Reading side-chain changes in a minibinder for a DUF192 protein

The target is a DUF192 domain-containing protein, and the sequence shown may be just one domain of it.

Target sequence: MAATDLKLVHVDSGKVLAATLESPRTFIGAGIGLMFRRSLPTGHGMLIDHCNGIHMLFMNFPIDAVFLDRLDRVKKVYRRLPPWYGAVWLVWGAAKVVELPAGSTEGIDLKPGEQLEFASAR

The binder has 69 residues and three helices, and starts as: SPEEFLLATMRLFLEELLDGVRSGRIKGAEAREIIRGMRRTYDASPLDSPRPKRLFLDYIRRLEEAAAQ

The predicted pose of the binder on its target:
Amino acid sequence: MAATDLKLVHVDSGKVLAATLESPRTFIGAGIGLMFRRSLPTGHGMLIDHCNGIHMLFMNFPIDAVFLDRLDRVKKVYRRLPPWYGAVWLVWGAAKVVELPAGSTEGIDLKPGEQLEFASAR
Amino acid sequence: SPEEFLLATMRLFLEELLDGVRSGRIKGAEAREIIRGMRRTYDASPLDSPRPKRLFLDYIRRLEEAAAQ
Repeated sequence: MAATDLKLVHVDSGKVLAATLESPRTFIGAGIGLMFRRSLPTGHGMLIDHCNGIHMLFMNFPIDAVFLDRLDRVKKVYRRLPPWYGAVWLVWGAAKVVELPAGSTEGIDLKPGEQLEFASAR
Repeated sequence: SPEEFLLATMRLFLEELLDGVRSGRIKGAEAREIIRGMRRTYDASPLDSPRPKRLFLDYIRRLEEAAAQ
């Protein structure tokens, strides 16, 4: 797993959902995602492309999951998905998901259609 | 039942990992890294039921054996 040069921003509010995005470096890494990890650091997120559903098997912590379409608009937000038992079967129209530490979307109004931006993190 | 569904789903994923290691699709160093993560997850698991925990540990052991070959 490797950090990218990207951050995730909610355009209308200017709030940063993730200051540092991680992305899988290998085919096996993409299949594993956050499985088997102890935690996801505050301010981090994991971007998984070509994804419209997730499962929480072998996870050690809850997450917030933000599903986006091809134009990076919010399709659906799942908050505090529990480890092991949480699942999202199918989010129609989603092209990717960003997984965040649970609570990362708190206080941000992420309605369907809200625009996000993957911006240079510096 | 929820437990039977969990066990079945866990088995499917764990079998794919084991097959990946046995077939060489998952390289030795990568396999060892995954197994270390699995042991951490086993130790930290919020699972309270003995059957899912036993299944997980059994596959960890089998993966360790496969990766040592």

The site lies in the target's loops and comprises Met35, Phe36, Arg38, His55, Leu57, Phe58, Asn60, Pro83, Trp84 and Tyr85. Nothing here is measured: structures and binding effects alike are computed predictions. Every change is made in the binder, and each mutant is compared with the incumbent, the best design so far.

Q: What comes of changing leucine 14 to alanine and isoleucine 34 to methionine?

A: Computed binding goes down. In the starting design, Leu14 in helix 1 rests on target Phe58, and Ile34 in helix 2 on target Ile32. The mutant cannot be placed reliably. Alanine offers less hydrophobic surface and methionine is more flexible, so either could be responsible.

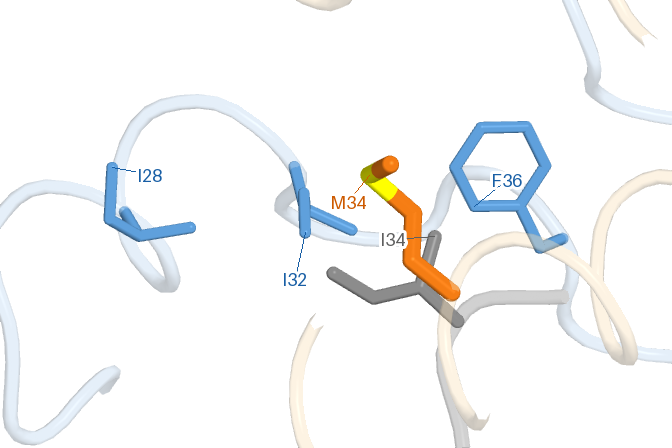
Isoleucine 34 to methionine near target Ile28, Ile32 and Phe36, with the old side chain gray, the new one orange and target residues blue. Only one of the repeated predictions is pictured each time, with dashes for its possible hydrogen bonds; only those that persist from model to model count as bonds in the text.

Q: How does leucine 14 to phenylalanine fare?

A: It underperforms in silico. Leucine's contact with target Phe58 gives way to an uncertain binding arrangement. Aromatic rings often pair well, but this one may be too bulky or rigid for the space.

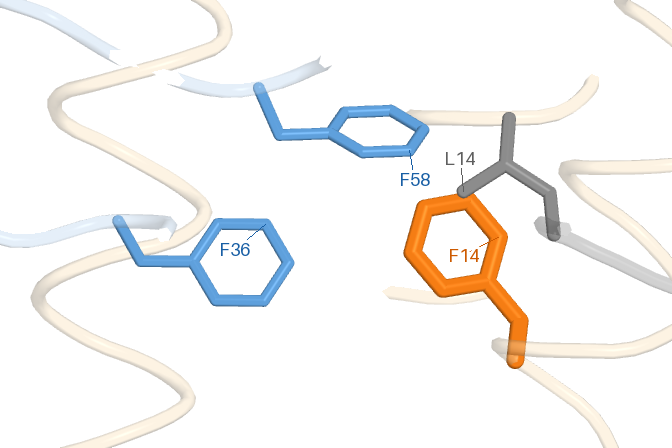
Leucine 14 to phenylalanine, with target Phe36 and Phe58.

Q: What about leucine 47 to phenylalanine?

A: The calculation disfavors it. Leu47, in the loop after helix 2, lies against target Trp84 and Tyr85. With phenylalanine, no dependable complex emerges, suggesting that a compact aliphatic group fits beside these rings better than another ring does.

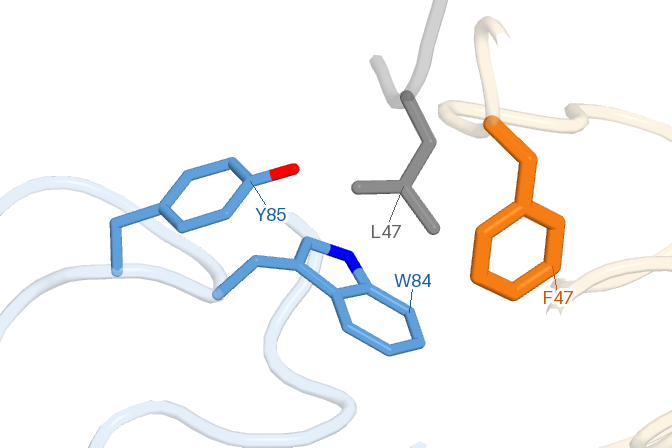
Leucine 47 to phenylalanine, with target Trp84 and Tyr85.

Q: What follows from phenylalanine 5 to leucine, glutamate 30 to glutamine and glycine 37 to leucine?

A: Computed binding goes up, and this mutant becomes the incumbent. Positions 5 and 30 give up their contacts with target Trp89 and Ile28, while Leu37, like the glycine, only grazes target Phe36. Binder Thr9, Ile26 and Ile34 also lose contacts. In exchange, binder Pro2 meets target Tyr85, binder Leu6 meets target Trp84, and binder Arg40 hydrogen-bonds to the backbone of target Phe36. The binder seems to settle differently, and leucine may steady helix 2 better than glycine, but no single change can take the credit.

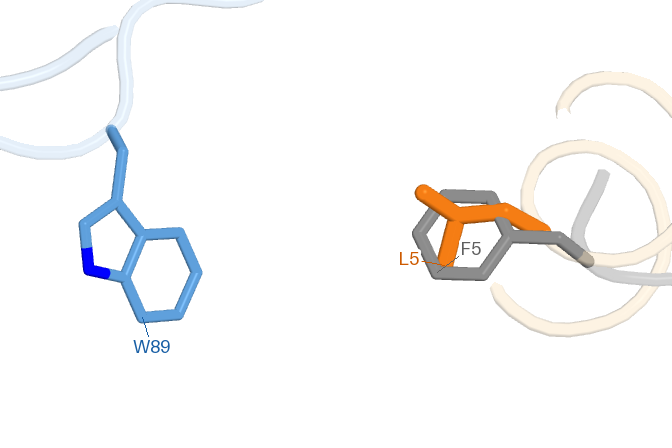
Phenylalanine 5 to leucine, with target Trp89.

Q: How do methionine 10 to arginine, phenylalanine 13 to glutamate and leucine 37 to phenylalanine play out?

A: The modelled interaction gets much weaker. In the incumbent, Met10 covers target Phe58 and Trp84, Phe13 covers target Met35, Phe36 and Phe58, and Leu37 skims target Phe36. The mutant has no trustworthy placement. Burying charges against such a nonpolar patch is a likely cost, though the ring at 37 may contribute.

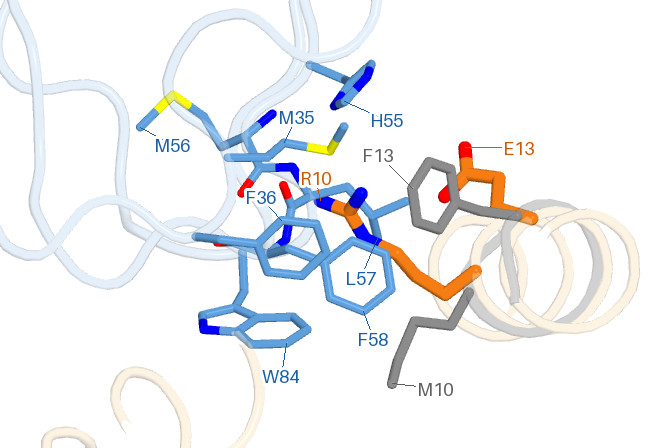
Phenylalanine 13 to glutamate and methionine 10 to arginine, laid onto the earlier design's pose, with target Met35, Phe36, Leu57, Phe58 and Trp84 among the residues drawn.

Q: What happens with leucine 6 to valine, methionine 38 to glycine and proline 52 to lysine?

A: Computed binding falls steeply. Binder Leu6 normally sits on target Trp84 and Tyr85, binder Met38 on target Phe36, and Pro52 in helix 3 just brushes target Tyr85. The mutant's position is unresolved. Trimming hydrophobic side chains and putting glycine inside a helix could both hurt, and their effects cannot be separated from the lysine's.

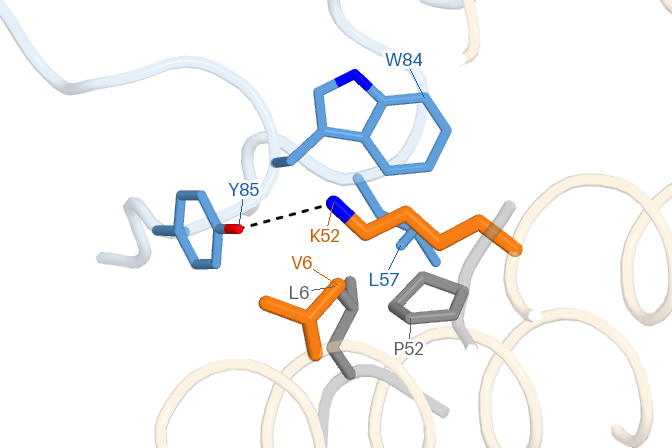
Leucine 6 to valine and proline 52 to lysine, with target Leu57, Trp84 and Tyr85.

Q: How does the calculation treat serine 45 to proline?

A: This change is computed to be strongly unfavorable. Ser45 has only glancing contact with target Asn60 and Trp84, yet the mutant no longer docks convincingly. Proline restricts the backbone and removes its amide hydrogen, so it may distort the loop that faces Trp84.

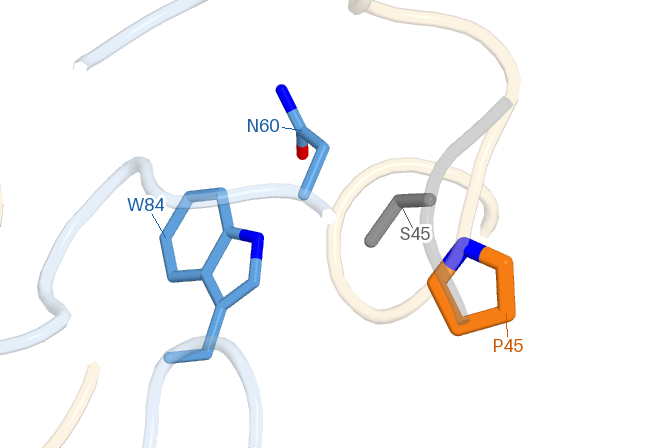
Serine 45 to proline, with target Asn60 and Trp84.

Q: What does phenylalanine 56 to leucine do?

A: It outperforms in silico and is carried forward. Phe56 in helix 3 touches target Phe58 and Trp84, whereas leucine keeps only Phe58. Binder Thr9 and Phe13 now reach target Leu57, and binder Leu37 engages target Phe36. Meanwhile binder Met10 leaves target Phe58 and Trp84, and binder Phe13 leaves target Phe36. The smaller side chain plausibly lets the helices seat themselves better.

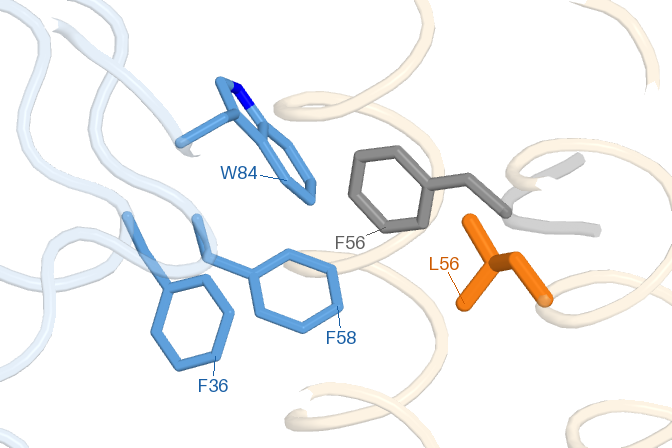
Phenylalanine 56 to leucine, with target Phe36, Phe58 and Trp84.

Q: What is the result of isoleucine 34 to leucine, arginine 36 to alanine and threonine 41 to serine?

A: The mutant is heavily disfavored by the calculation. Of these helix 2 residues, Ile34 hardly reaches target Phe36 and Arg36 has no lasting target contact. Thr41, however, nestles against target Phe36 and Phe58, and its backbone hydrogen-bonds to target Asn60. No reliable complex is found for the mutant. Losing threonine's methyl group is a possible cause, though it is not tested alone.

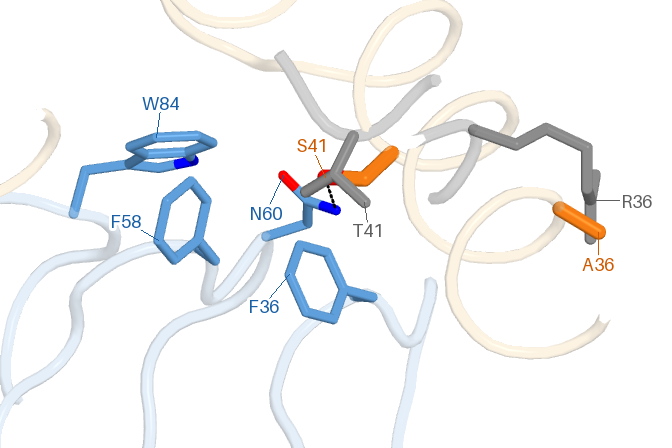
Threonine 41 to serine and arginine 36 to alanine, with target Phe36, Phe58, Asn60 and Trp84.

Q: Where do lysine 27 to proline and leucine 47 to valine lead?

A: Computed binding drops sharply. Lys27, in the loop after helix 1, makes no persistent target contact, while Leu47 leans on target Trp84 and Tyr85. The mutant's placement is uncertain. Proline might misdirect its loop, or valine might be too short.

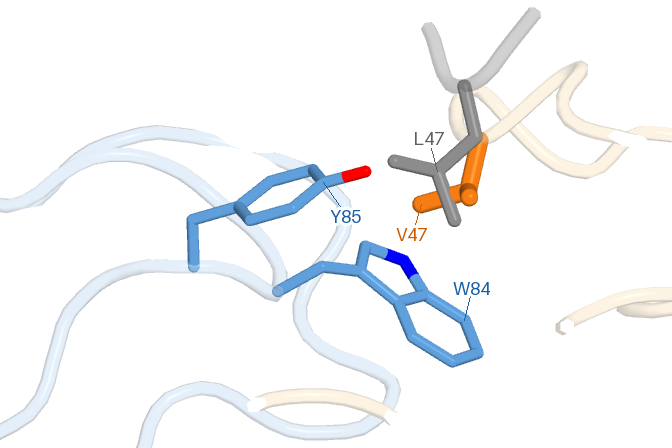
Leucine 47 to valine, with target Trp84 and Tyr85.

Q: And leucine 47 to valine with aspartate 48 to lysine?

A: The modelled interaction gets stronger, and the incumbent takes on both changes. Val47 keeps target Trp84 but releases Tyr85. Binder Pro46 gains target Pro83, and binder Pro2 loses target Tyr85. Neither aspartate nor lysine at 48 holds a target contact, so any benefit from the charge reversal is presumably indirect. Valine is acceptable here, which casts suspicion on Pro27 in the previous mutant without showing which change helps in this one.

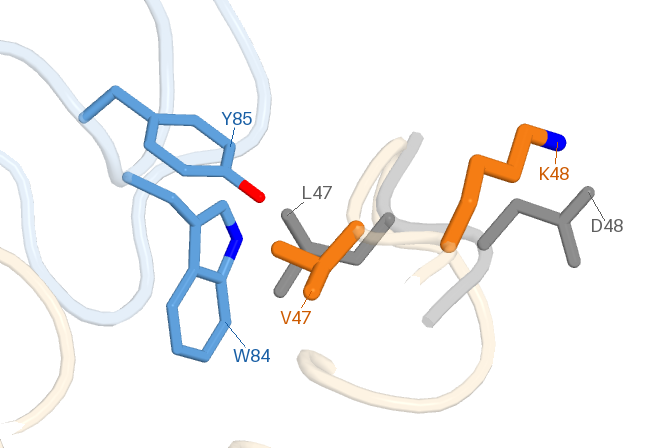
Leucine 47 to valine and aspartate 48 to lysine, with target Trp84 and Tyr85.

Q: What comes of arginine 40 to asparagine, proline 46 to phenylalanine and valine 47 to leucine?

A: The mutant underperforms badly in silico. Binder Arg40 lies near the like charge of target Arg38, Pro46 fits against target Pro83 and Trp84, and Val47 touches target Trp84. The mutant yields no credible arrangement. Asparagine should ease the repulsion and leucine served in earlier incumbents, so replacing the small, rigid proline is the leading suspect.

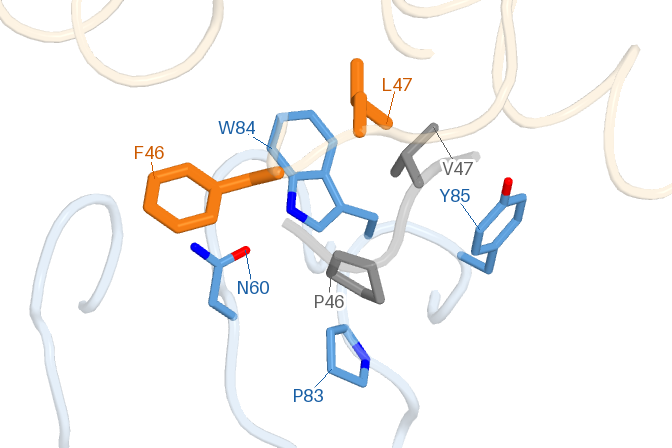
Proline 46 to phenylalanine and valine 47 to leucine, laid onto the earlier design's pose, with target Asn60, Pro83, Trp84 and Tyr85.

Q: How do threonine 41 to serine and aspartate 58 to tyrosine fare?

A: They are computed to be very unfavorable. Ser41 retains threonine's contact with target Phe58 and its backbone hydrogen bond to target Asn60, adding contact with target Phe36 and a hydrogen bond to the backbone of target Phe58. Binder position 58 stays off the target either way, while binder Leu5, Phe13 and Val47 gain target Trp89, His55 and Tyr85, respectively. These contacts do not explain the loss. Both Ser41 mutants do poorly, but each carries other changes.

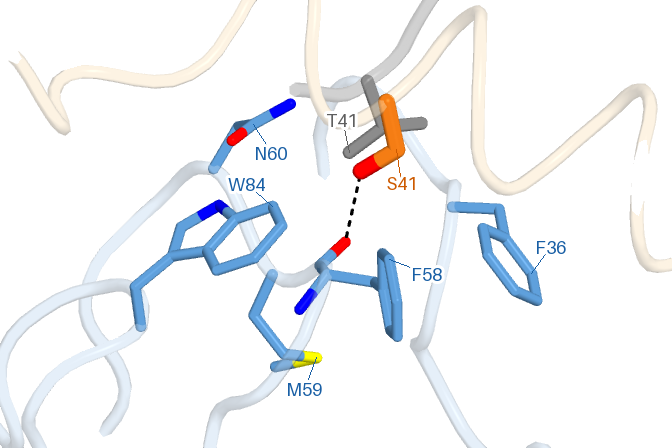
Threonine 41 to serine, with target Phe36, Phe58, Met59, Asn60 and Trp84.

Q: What about leucine 12 to isoleucine and arginine 54 to glutamate?

A: Computed binding is essentially unchanged, so the incumbent stays. Ile12 reaches target Trp89, where leucine had no stable contact, and position 54 in helix 3 remains uninvolved. Touching Trp89 seems to add little, unless the glutamate offsets it.

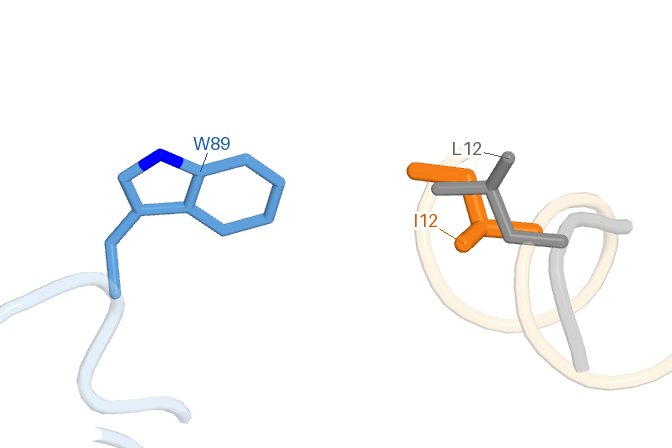
Leucine 12 to isoleucine, with target Trp89.

Q: What follows from phenylalanine 13 to isoleucine, arginine 40 to histidine and leucine 56 to methionine?

A: The modelled interaction weakens greatly. In the incumbent, Phe13 spans target Met35, Leu57 and Phe58, Arg40 neighbors target Arg38, and Leu56 meets target Phe58. The mutant cannot be positioned with confidence. Isoleucine may cover the patch less well than a broad ring, although the other changes could matter too.

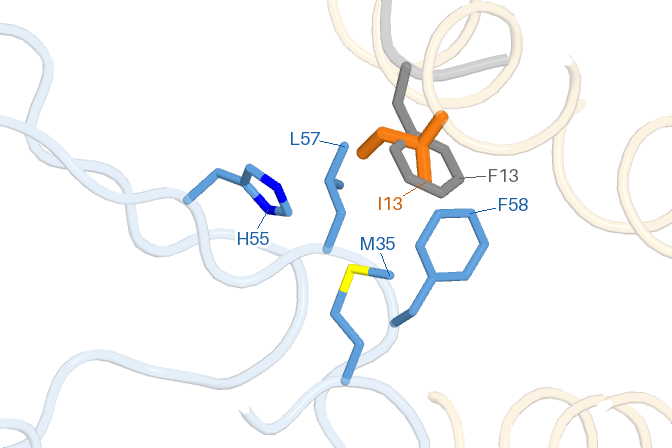
Phenylalanine 13 to isoleucine, with target Met35, His55, Leu57 and Phe58.

Q: What happens with glutamate 3 to isoleucine and phenylalanine 13 to valine?

A: Computed binding goes far down. Ile3 presses on target Tyr85, which glutamate only grazed, while Val13 keeps target Met35 and Phe58 but misses Leu57. Binder Met10 gains target Phe58 and Trp84, and binder Leu14 gains Phe58. However, binder Leu37, Met38 and Tyr42 lose target Phe36, Phe58 and Trp84, respectively. Shrinking residue 13 may tilt the binder at the expense of helix 2, though the change is not isolated.

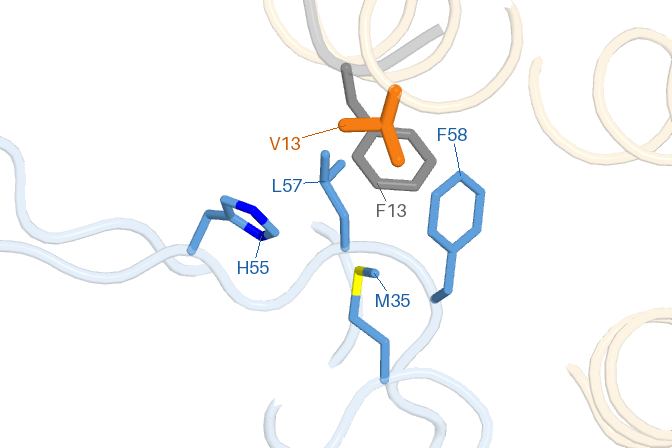
Phenylalanine 13 to valine, with target Met35, His55, Leu57 and Phe58.

Q: How do leucine 37 to phenylalanine, alanine 44 to lysine and leucine 56 to valine play out?

A: The calculation disfavors them, and the incumbent stands. Phe37 keeps leucine's contact with target Phe36, and Val56 adds target Trp84 to Phe58. Binder Leu14 gains target Phe58, binder Ser45 hydrogen-bonds to target Trp84, and binder Pro46 reaches target Asn60. But where Ala44 skimmed Asn60, lysine brings a positive charge close to target Arg38, a repulsion that may outweigh these gains.

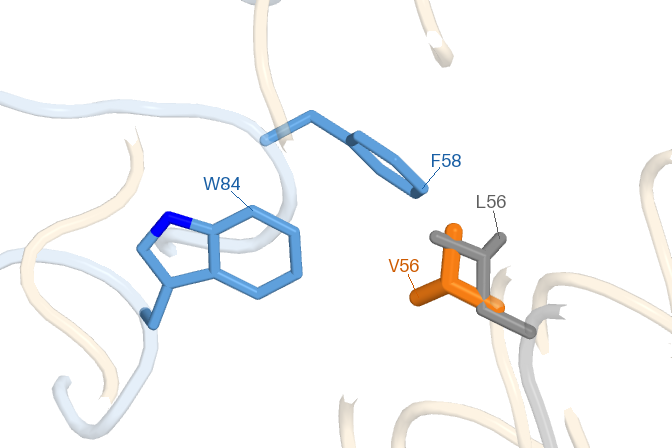
Leucine 56 to valine, with target Phe58 and Trp84.

The best design carries Leu5, Gln30, Leu37, Val47, Lys48 and Leu56. It far outperforms the start in silico, with a confidently predicted interface.

Final sequence: SPEELLLATMRLFLEELLDGVRSGRIKGAQAREIIRLMRRTYDASPVKSPRPKRLLLDYIRRLEEAAAQ

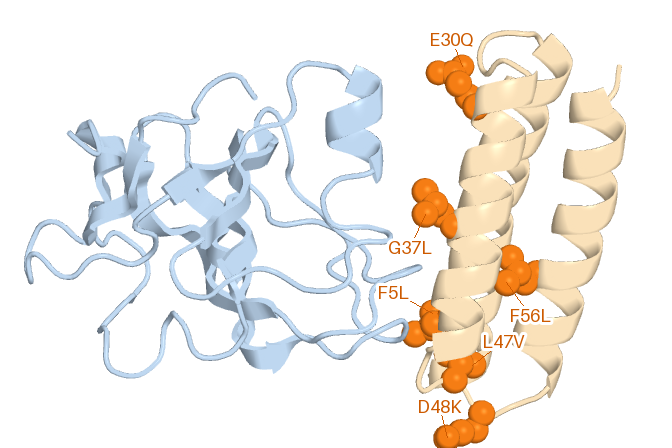
The final complex, with the target pale blue, the binder pale orange and side chains that differ from the start as orange spheres.

For this target, the predictions favor a closely fitted hydrophobic face. In binder helix 1, Leu6 covers target Trp84 and Tyr85, Thr9 and Met10 meet target Leu57, and an aromatic Phe13 spans target Met35, Leu57 and Phe58. In helix 2, nonpolar Leu37 and Met38 cover target Phe36, Met38 and Thr41 meet target Phe58, and the Thr41 backbone hydrogen-bonds to target Asn60. Binder Tyr42 and the compact loop residues Ser45, Pro46 and Val47 gather around target Trp84, while leucine suits position 56, against target Phe58, better than phenylalanine does.

The clearest things to avoid, by these predictions, are phenylalanine at binder position 14 or 47 and proline at 45. Combined changes also warn against charges at 10 and 13, smaller residues at 13 and 41, bulk at 46, proline at 27 and more positive charge near target Arg38. Extra contacts alone do not reliably raise computed binding.